Interviewer: What is the target, and where does the binder sit on it?

Designer: It is a helix-turn-helix transcriptional regulator from Microbacteriaceae, possibly just one domain of the protein. The binder, a nanobody, sits on a largely hydrophobic helical surface and the adjoining loops. Every structure here is computed, and every verdict on binding is a prediction from a modelled interface, not a measurement.

Interviewer: The target sequence is: MEVDDSTRLLAKRMRAALREAGMTVEEAAPRAHMSVSSLYRKLRGERHITFTELTYIAVLTGRHPSSFMRDVDA

The starting nanobody is: QVQLVESGGGLVQAGGSLRLSCAASGFTGSIIAMYWYRQAPGKEREWVAAIIYNDGLNRYADSVKGRFTISRDNAKNTVYLQMNSLKPEDTAVYYCNVFLIDRGGEVTQYWGQGTQVTVSA

Modelled complex:
């Protein structure tokens, strides 16, 4: 079952935010209340990302969640 | 009904300090994150600082690092922005933005009304 273009766009933006903040997935996952493997799968676009998870990543990287949602239905 | 009350703004000379507060009330569940934003006249609203409420991880815009400190008081559901070494370019309306999670796991956001900070040369 394939995730849609919206999930891939969010994943891309979240990966970019983590990279720009210099934060590894290993550092981010526990602070976002996820396992490392779960976060990797979501950042690869393989799983849906909840708004709660998006919010944690946004705060960790110094962004507002709405910055990830541009051009995404929601 | 959820309410955010911002306070602590005012007029201050360059080099001075102010402490902003944002008190949240009227909600069930928990605060998960809080942001401070500011908007100067004729400019777009810009991010200033953020805190993850449960572990206290802080992030700051480059323009305020070393001068501003975000903190929290869990007992009062209040977050603070301590602003030191203020500069005229810090003049803006400062807004808090709070993300809440309810017992069902739903996240909602709320914005305060803003508090004016004016830093004279």
């Amino acid at each position: 079952m394939e995730v849609d273009d919206s999930t891939r766009l969010l994943a891309k933006r979240m990966r970019a935010a983590l990279r720009e903040a210099g934060m590894t997935v290993e550092e981010a996952a526990p602070r976002a209340h996820m396992s490392v493997s779960s976060l990797y799968r979501k950042l690869r676009g393989e799983r849906h990302i909840t708004f709660t998870e998006l919010t944690y990543i946004a705060v960790l990287t110094g962004r507002h969640p709405s910055s990830f949602m541009r051009d995404v239905d929601a | 009904q959820v309410q955010l009350v911002e306070s602590g703004g005012g007029l201050v000379q360059a080099g001075g300090s102010l402490r902003l507060s944002c008190a949240a009330s009227g909600f069930t569940g928990s605060i998960i994150a809080m942001y401070w934003y500011r908007q100067a006249p004729g400019k777009e609203r810009e991010w200033v600082a953020a805190i993850i409420y449960n572990d206290g991880l802080n992030r700051y815009a480059d323009s305020v690092k070393g001068r501003f400190t975000i903190s929290r008081d869990n007992a009062k559901n209040t977050v603070y922005l301590q602003m030191n070494s203020l500069k005229p370019e810090d003049t803006a309306v400062y807004y808090c933005n709070v993300f809440l999670i309810d017992r069902g796991g739903e996240v909602t956001q709320y914005w305060g009304q803003g508090t004016q900070v004016t830093v004279s040369a």

Numbering is sequential along each chain, with no antibody scheme. The first mutation is Tyr35→Arg, in the binder's CDR1. What does that do?

Designer: Tyr35 lies against the target's Val59, His64 and Pro65 and hydrogen-bonds to the backbone of its Arg63. With arginine, the design is predicted to bind worse than the start, and no reliable pose emerges. Arginine can donate hydrogen bonds, but a flexible, charged chain is probably a poor substitute for a flat ring here.

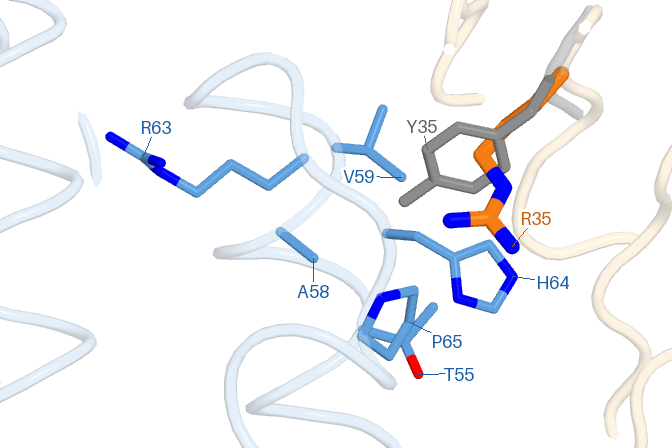
Tyr35→Arg overlaid on the earlier pose near Val59, Arg63, His64 and Pro65, with the old side chain gray, the new one orange and target residues blue. Throughout, dashed lines are the polar contacts of just the one model drawn; a bond that most other predictions lack is treated as absent in the text.

Interviewer: What about Tyr35→Gln, which is polar but uncharged?

Designer: It replaces the same ring and backbone hydrogen bond, and predicted binding is worse. The model cannot place this design with confidence. That suggests arginine's charge is not the whole problem, since glutamine also lacks the ring's broad surface.

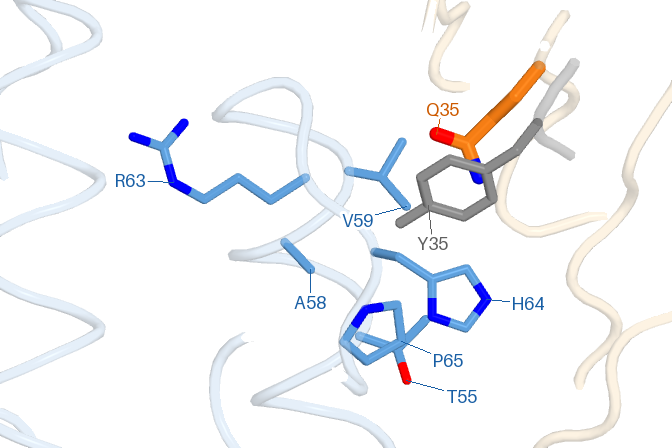
Tyr35→Gln beside the target's Val59, Arg63, His64 and Pro65.

Interviewer: And Ala50→Val, in CDR2?

Designer: Ala50 only grazes the target's Val59. The valine design is predicted to bind worse, with no dependable pose. Two extra methyl groups may crowd this spot, though so light a contact doesn't settle the cause.

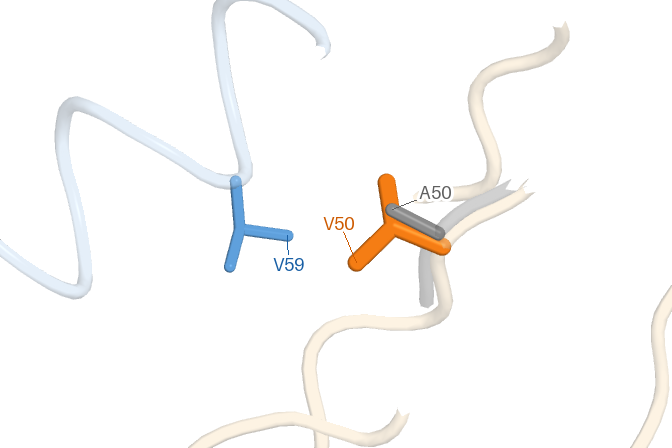
Ala50→Val overlaid on the earlier pose, with the target's Val59.

Interviewer: In CDR3, what happens with Phe99→Ser?

Designer: Phe99 rests on the target's Phe51, Thr55, His64 and Pro65, bridging the helical surface and the loop. Serine is predicted to bind worse, and its placement is uncertain. A small polar side chain presumably leaves that space unfilled.

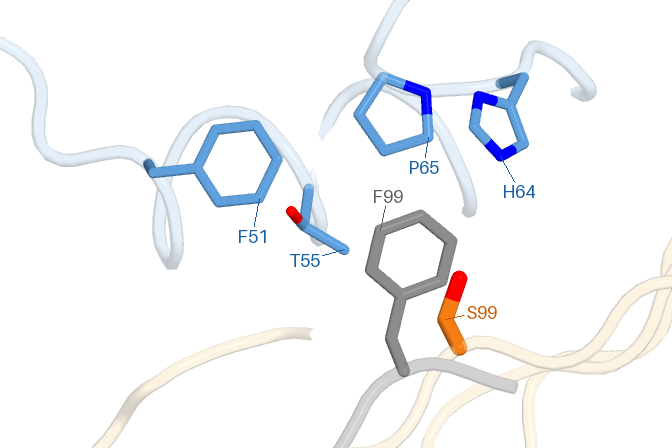
Phe99→Ser with the target's Phe51, Thr55, His64 and Pro65.

Interviewer: How does Gln109→Arg fare, further along CDR3?

Designer: Gln109 hydrogen-bonds to the target's His64. The prediction is worse binding, without a trustworthy pose. Glutamine can both donate and accept hydrogen bonds, whereas arginine is a longer, positively charged donor, which may suit this histidine less well.

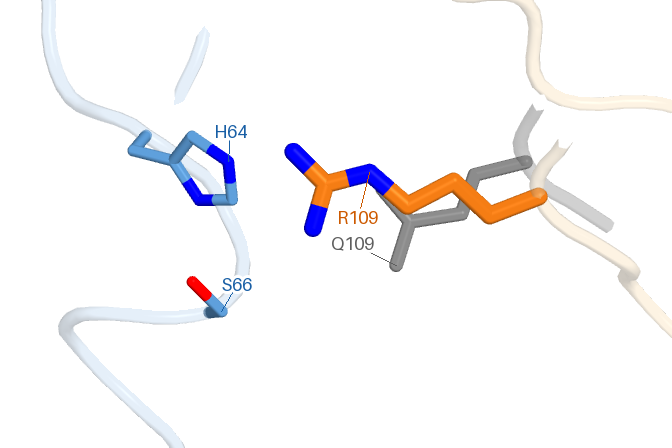
Gln109→Arg near the target's His64 and Ser66.

Interviewer: Back in CDR1, what about a hydrophobic replacement, Tyr35→Val?

Designer: This gives up tyrosine's contacts with the target's Val59, His64 and Pro65, and its bond to the Arg63 backbone. The design is predicted to bind worse and finds no convincing pose. Hydrophobicity alone seems insufficient: valine is short and has no hydroxyl.

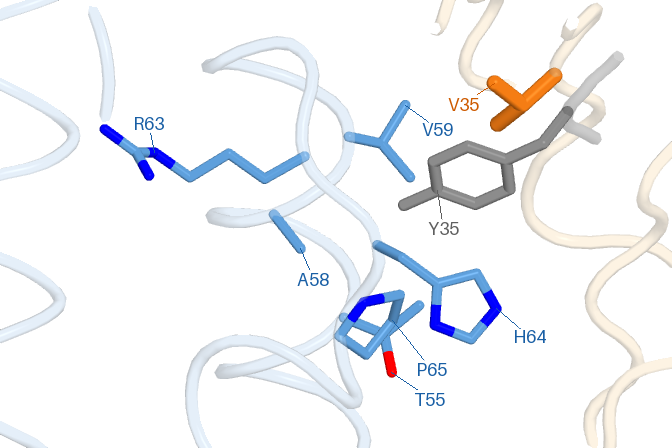
Tyr35→Val facing the target's Val59, Arg63, His64 and Pro65.

Interviewer: Phe99→Tyr keeps the ring and adds a hydroxyl. What follows?

Designer: The original ring touches the target's Phe51, Thr55, His64 and Pro65. Tyrosine is predicted to bind worse, and the model is unsure where the nanobody sits. The hydroxyl may lack room or a partner. Taken with serine, this hints that the position favors a large, wholly nonpolar group.

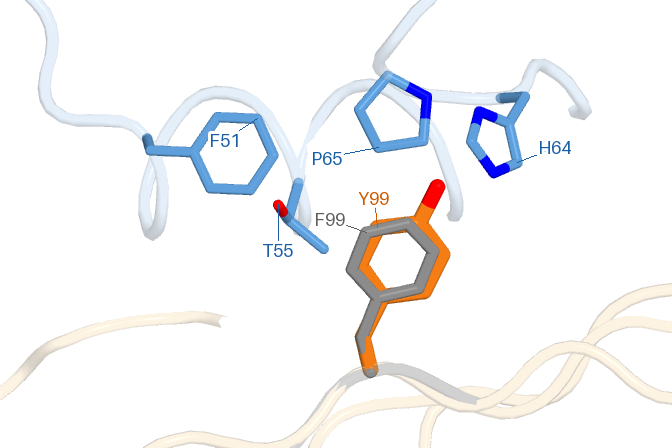
Phe99→Tyr overlaid on the earlier pose, among the target's Phe51, Thr55, His64 and Pro65.

Interviewer: And Leu57→Gly, in CDR2?

Designer: Leu57 leans on the target's Arg31 and Leu60. Predicted binding is worse with glycine, and no pose is well supported. Removing the side chain likely costs a leucine-to-leucine contact and may loosen the loop.

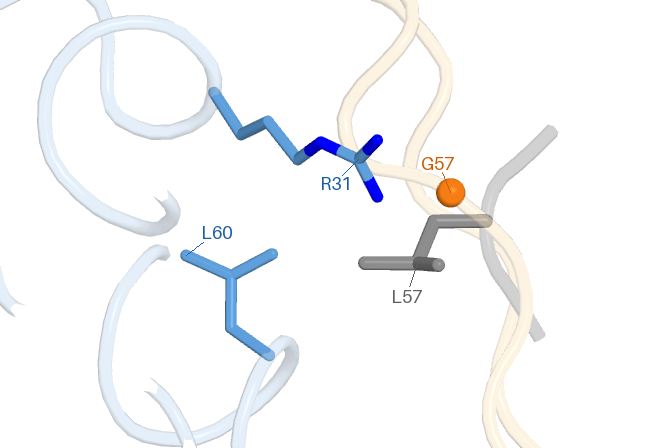
Leu57→Gly with the target's Arg31 and Leu60.

Interviewer: What does Tyr35→Asp do?

Designer: It replaces the ring that covers the target's Val59, His64 and Pro65 and reaches the Arg63 backbone. This design is predicted to bind worse, again without a reliable pose. Positive, neutral polar, hydrophobic and negative replacements all fall short, so tyrosine's combination of ring and hydroxyl probably matters.

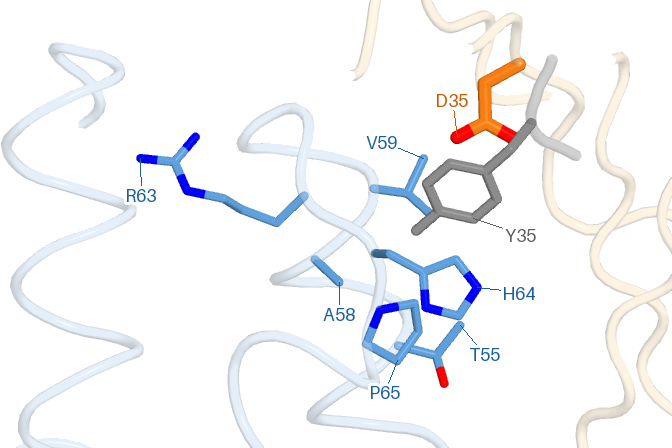
Tyr35→Asp beside the target's Val59, Arg63, His64 and Pro65.

Interviewer: How about Asp55→Asn, in the binder's CDR2?

Designer: Asp55 just brushes the target's Arg31. Asparagine is predicted to bind worse, and the complex is left uncertain. The shape is similar but the negative charge is gone, so a lost attraction to the arginine is plausible, though the contact is slight.

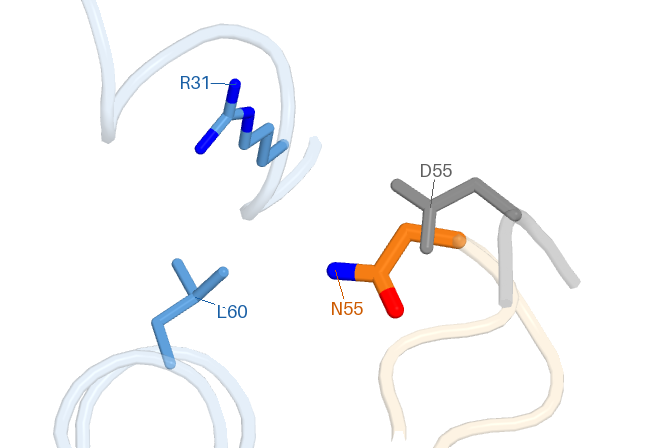
Asp55→Asn near the target's Arg31 and Leu60.

Interviewer: And Ile51→Asn, in the same loop?

Designer: The binder's Ile51 hardly meets the target, only skimming Val59. The design is predicted to bind worse, with no credible pose. The contacts don't explain this. Isoleucine here often faces the nanobody's core, so a polar replacement might unsettle CDR2.

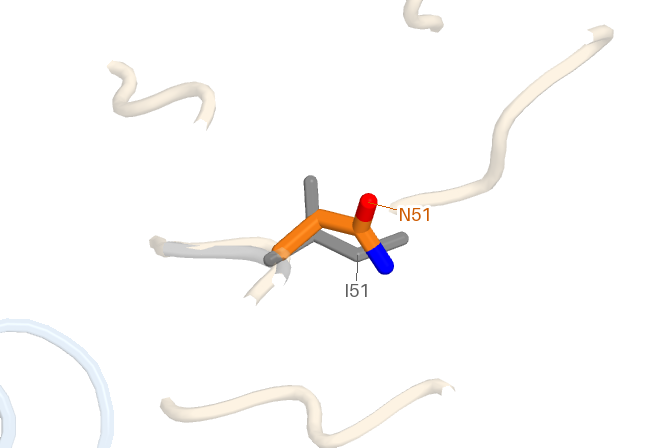
Ile51→Asn overlaid on the earlier pose, with no target residue close enough to draw.

Interviewer: What happens with Arg59→Gly, also in CDR2?

Designer: The binder's Arg59 lies against the target's Leu60 and hydrogen-bonds to its backbone. Glycine is predicted to bind about the same, so the start remains the best design so far. Gly59 only grazes the target's Val59. Elsewhere, the binder's Ile52 gains contact with the target's Thr55, and Leu57 with Val59, while Tyr35 loses Val59 and Gln109 loses its bond to His64. The gains may roughly offset the losses.

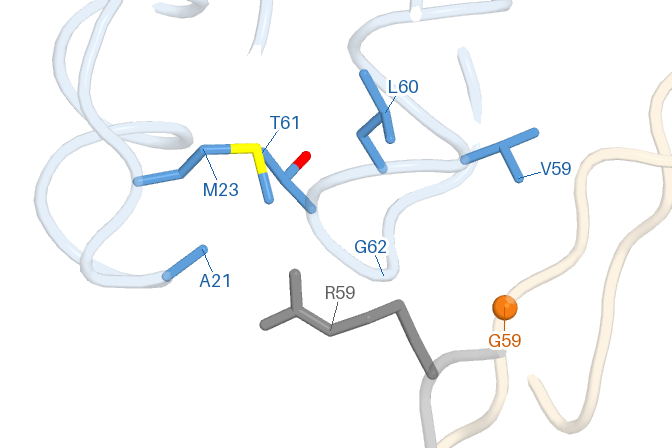
Arg59→Gly near the target's Val59, Leu60, Thr61 and Gly62.

Interviewer: What about Val107→Pro, in CDR3?

Designer: Val107 touches the target's Phe51 and Thr52. With proline, the design is predicted to bind far better and becomes the best design so far. Pro107 keeps Phe51 and trades Thr52 for Met69. Over in CDR2, the binder's Ile52 picks up the target's Thr55, and Asp55 now both rests against Tyr56 and hydrogen-bonds to it. Tyr35 loses contact with Val59.

Proline's nonpolar ring suits phenylalanine and methionine, and its restricted backbone may steady CDR3. The distant changes suggest that the whole nanobody settles a little differently.

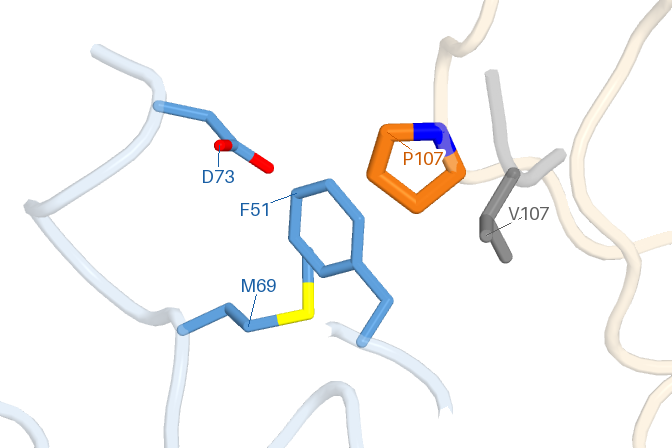
Val107→Pro with the old binder overlaid on the new pose, beside the target's Phe51, Met69 and Asp73.

Interviewer: With Pro107 carried forward, what does Phe99→Arg do?

Designer: Phe99 now contacts the target's Thr55, His64 and Pro65. Arginine is predicted to bind far worse than the best design so far, and the model offers no firm pose. Burying a charge there is probably costly. As with serine and tyrosine, a polar group arrives where a plain hydrocarbon ring sat.

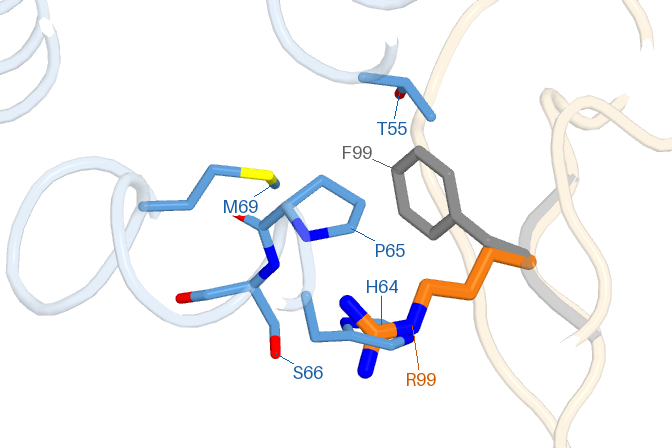
Phe99→Arg overlaid on the earlier pose, near the target's Thr55, His64, Pro65 and Met69.

Interviewer: And Leu57→Ser, on the same Pro107 design?

Designer: Here Leu57 nestles against the target's Tyr56 and Leu60. Predicted binding is far worse with serine, which makes only glancing contact with Arg31, Val59 and Leu60. The binder's Asp55 loses both its hydrogen bond and its packing with Tyr56, and Ile52 loses the target's Thr55. Tyr35 gains contact with Val59 and Arg63, and Tyr37 with His64, but apparently not enough to compensate. Together with glycine, this suggests that leucine's hydrophobic bulk helps seat CDR2.

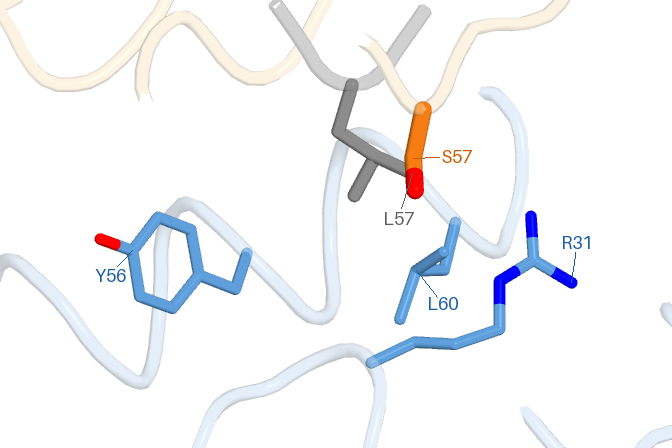
Leu57→Ser with the target's Arg31, Tyr56 and Leu60.

Interviewer: How does Asp55→Leu compare?

Designer: In the best design so far, the binder's Asp55 hydrogen-bonds to the target's His33 and Tyr56 and lies against that tyrosine. Leucine is predicted to bind far worse, with no settled pose. Its side chain can make neither bond. Since asparagine also fares worse in the starting design, the carboxylate itself may be what counts.

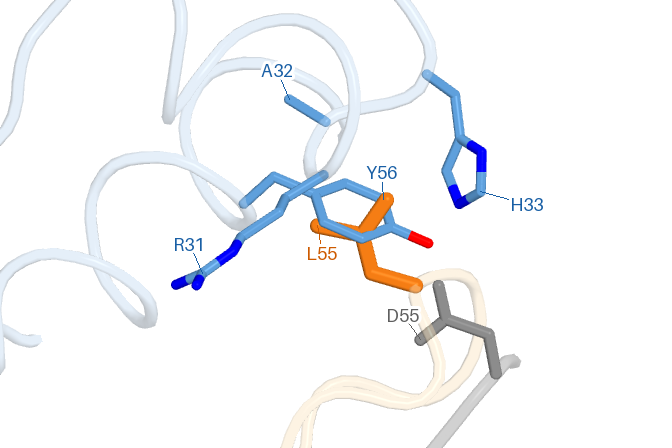
Asp55→Leu overlaid on the earlier pose, near the target's Arg31, His33 and Tyr56.

Interviewer: What about Ile32→Leu, in CDR1?

Designer: In the Pro107 design, Ile32 touches the target's Phe51, Thr52 and Thr55. Leucine is predicted to bind better, making this the best design so far. Leu32 keeps Phe51 and Thr55 and lets go of Thr52, so added contacts don't explain the gain. Leucine branches further from the backbone and may simply fit more comfortably.

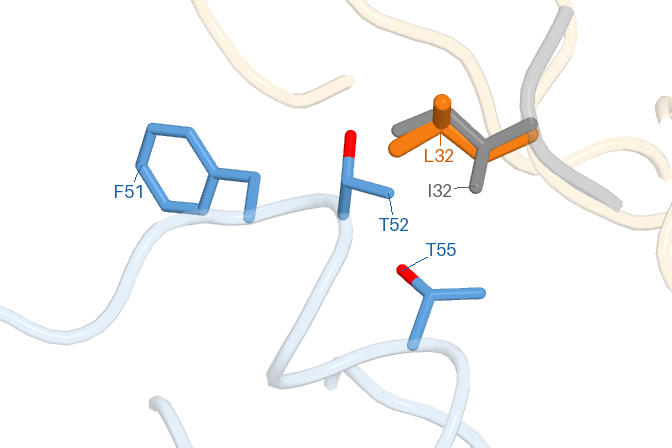
Ile32→Leu against the target's Phe51, Thr52 and Thr55.

Interviewer: Which design comes out best overall?

Designer: The one carrying Val107→Pro and Ile32→Leu. It is predicted to bind far better than the start, although confidence in its modelled interface is only moderate.

Its sequence is: QVQLVESGGGLVQAGGSLRLSCAASGFTGSILAMYWYRQAPGKEREWVAAIIYNDGLNRYADSVKGRFTISRDNAKNTVYLQMNSLKPEDTAVYYCNVFLIDRGGEPTQYWGQGTQVTVSA

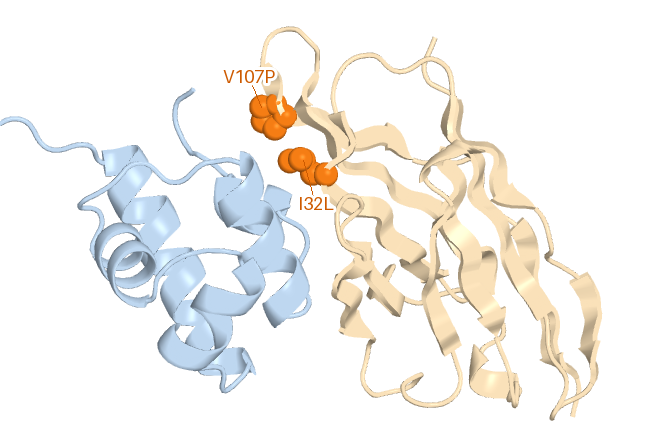
The whole final complex, with the target pale blue, the binder pale orange and the side chains that differ from the start as orange spheres.

Interviewer: So what does this target want from a binder?

Designer: The predictions favor close nonpolar cover over the target's Phe51 and Met69. The binder's Pro107 touches both, with Leu32 and Ile101 also on Phe51. At the target's His64 and Pro65, they favor two particular rings: Tyr35, which also bonds to the Arg63 backbone, and Phe99. The binder's Asn97 and Gln109 add hydrogen bonds to His64.

Along the target's Tyr56, Val59 and Leu60, the favored arrangement is hydrophobic, with the binder's Ile52, Leu57 and a small Ala50. Beside them, an acidic Asp55 bonds to the target's His33 and Tyr56. The binder's Arg59 looks more negotiable, at least in the starting design.

On the binder, the predictions argue against giving up the ring at 35, adding polarity at 99 or 51, shrinking 57, enlarging 50, removing the acid at 55 or placing arginine at 109.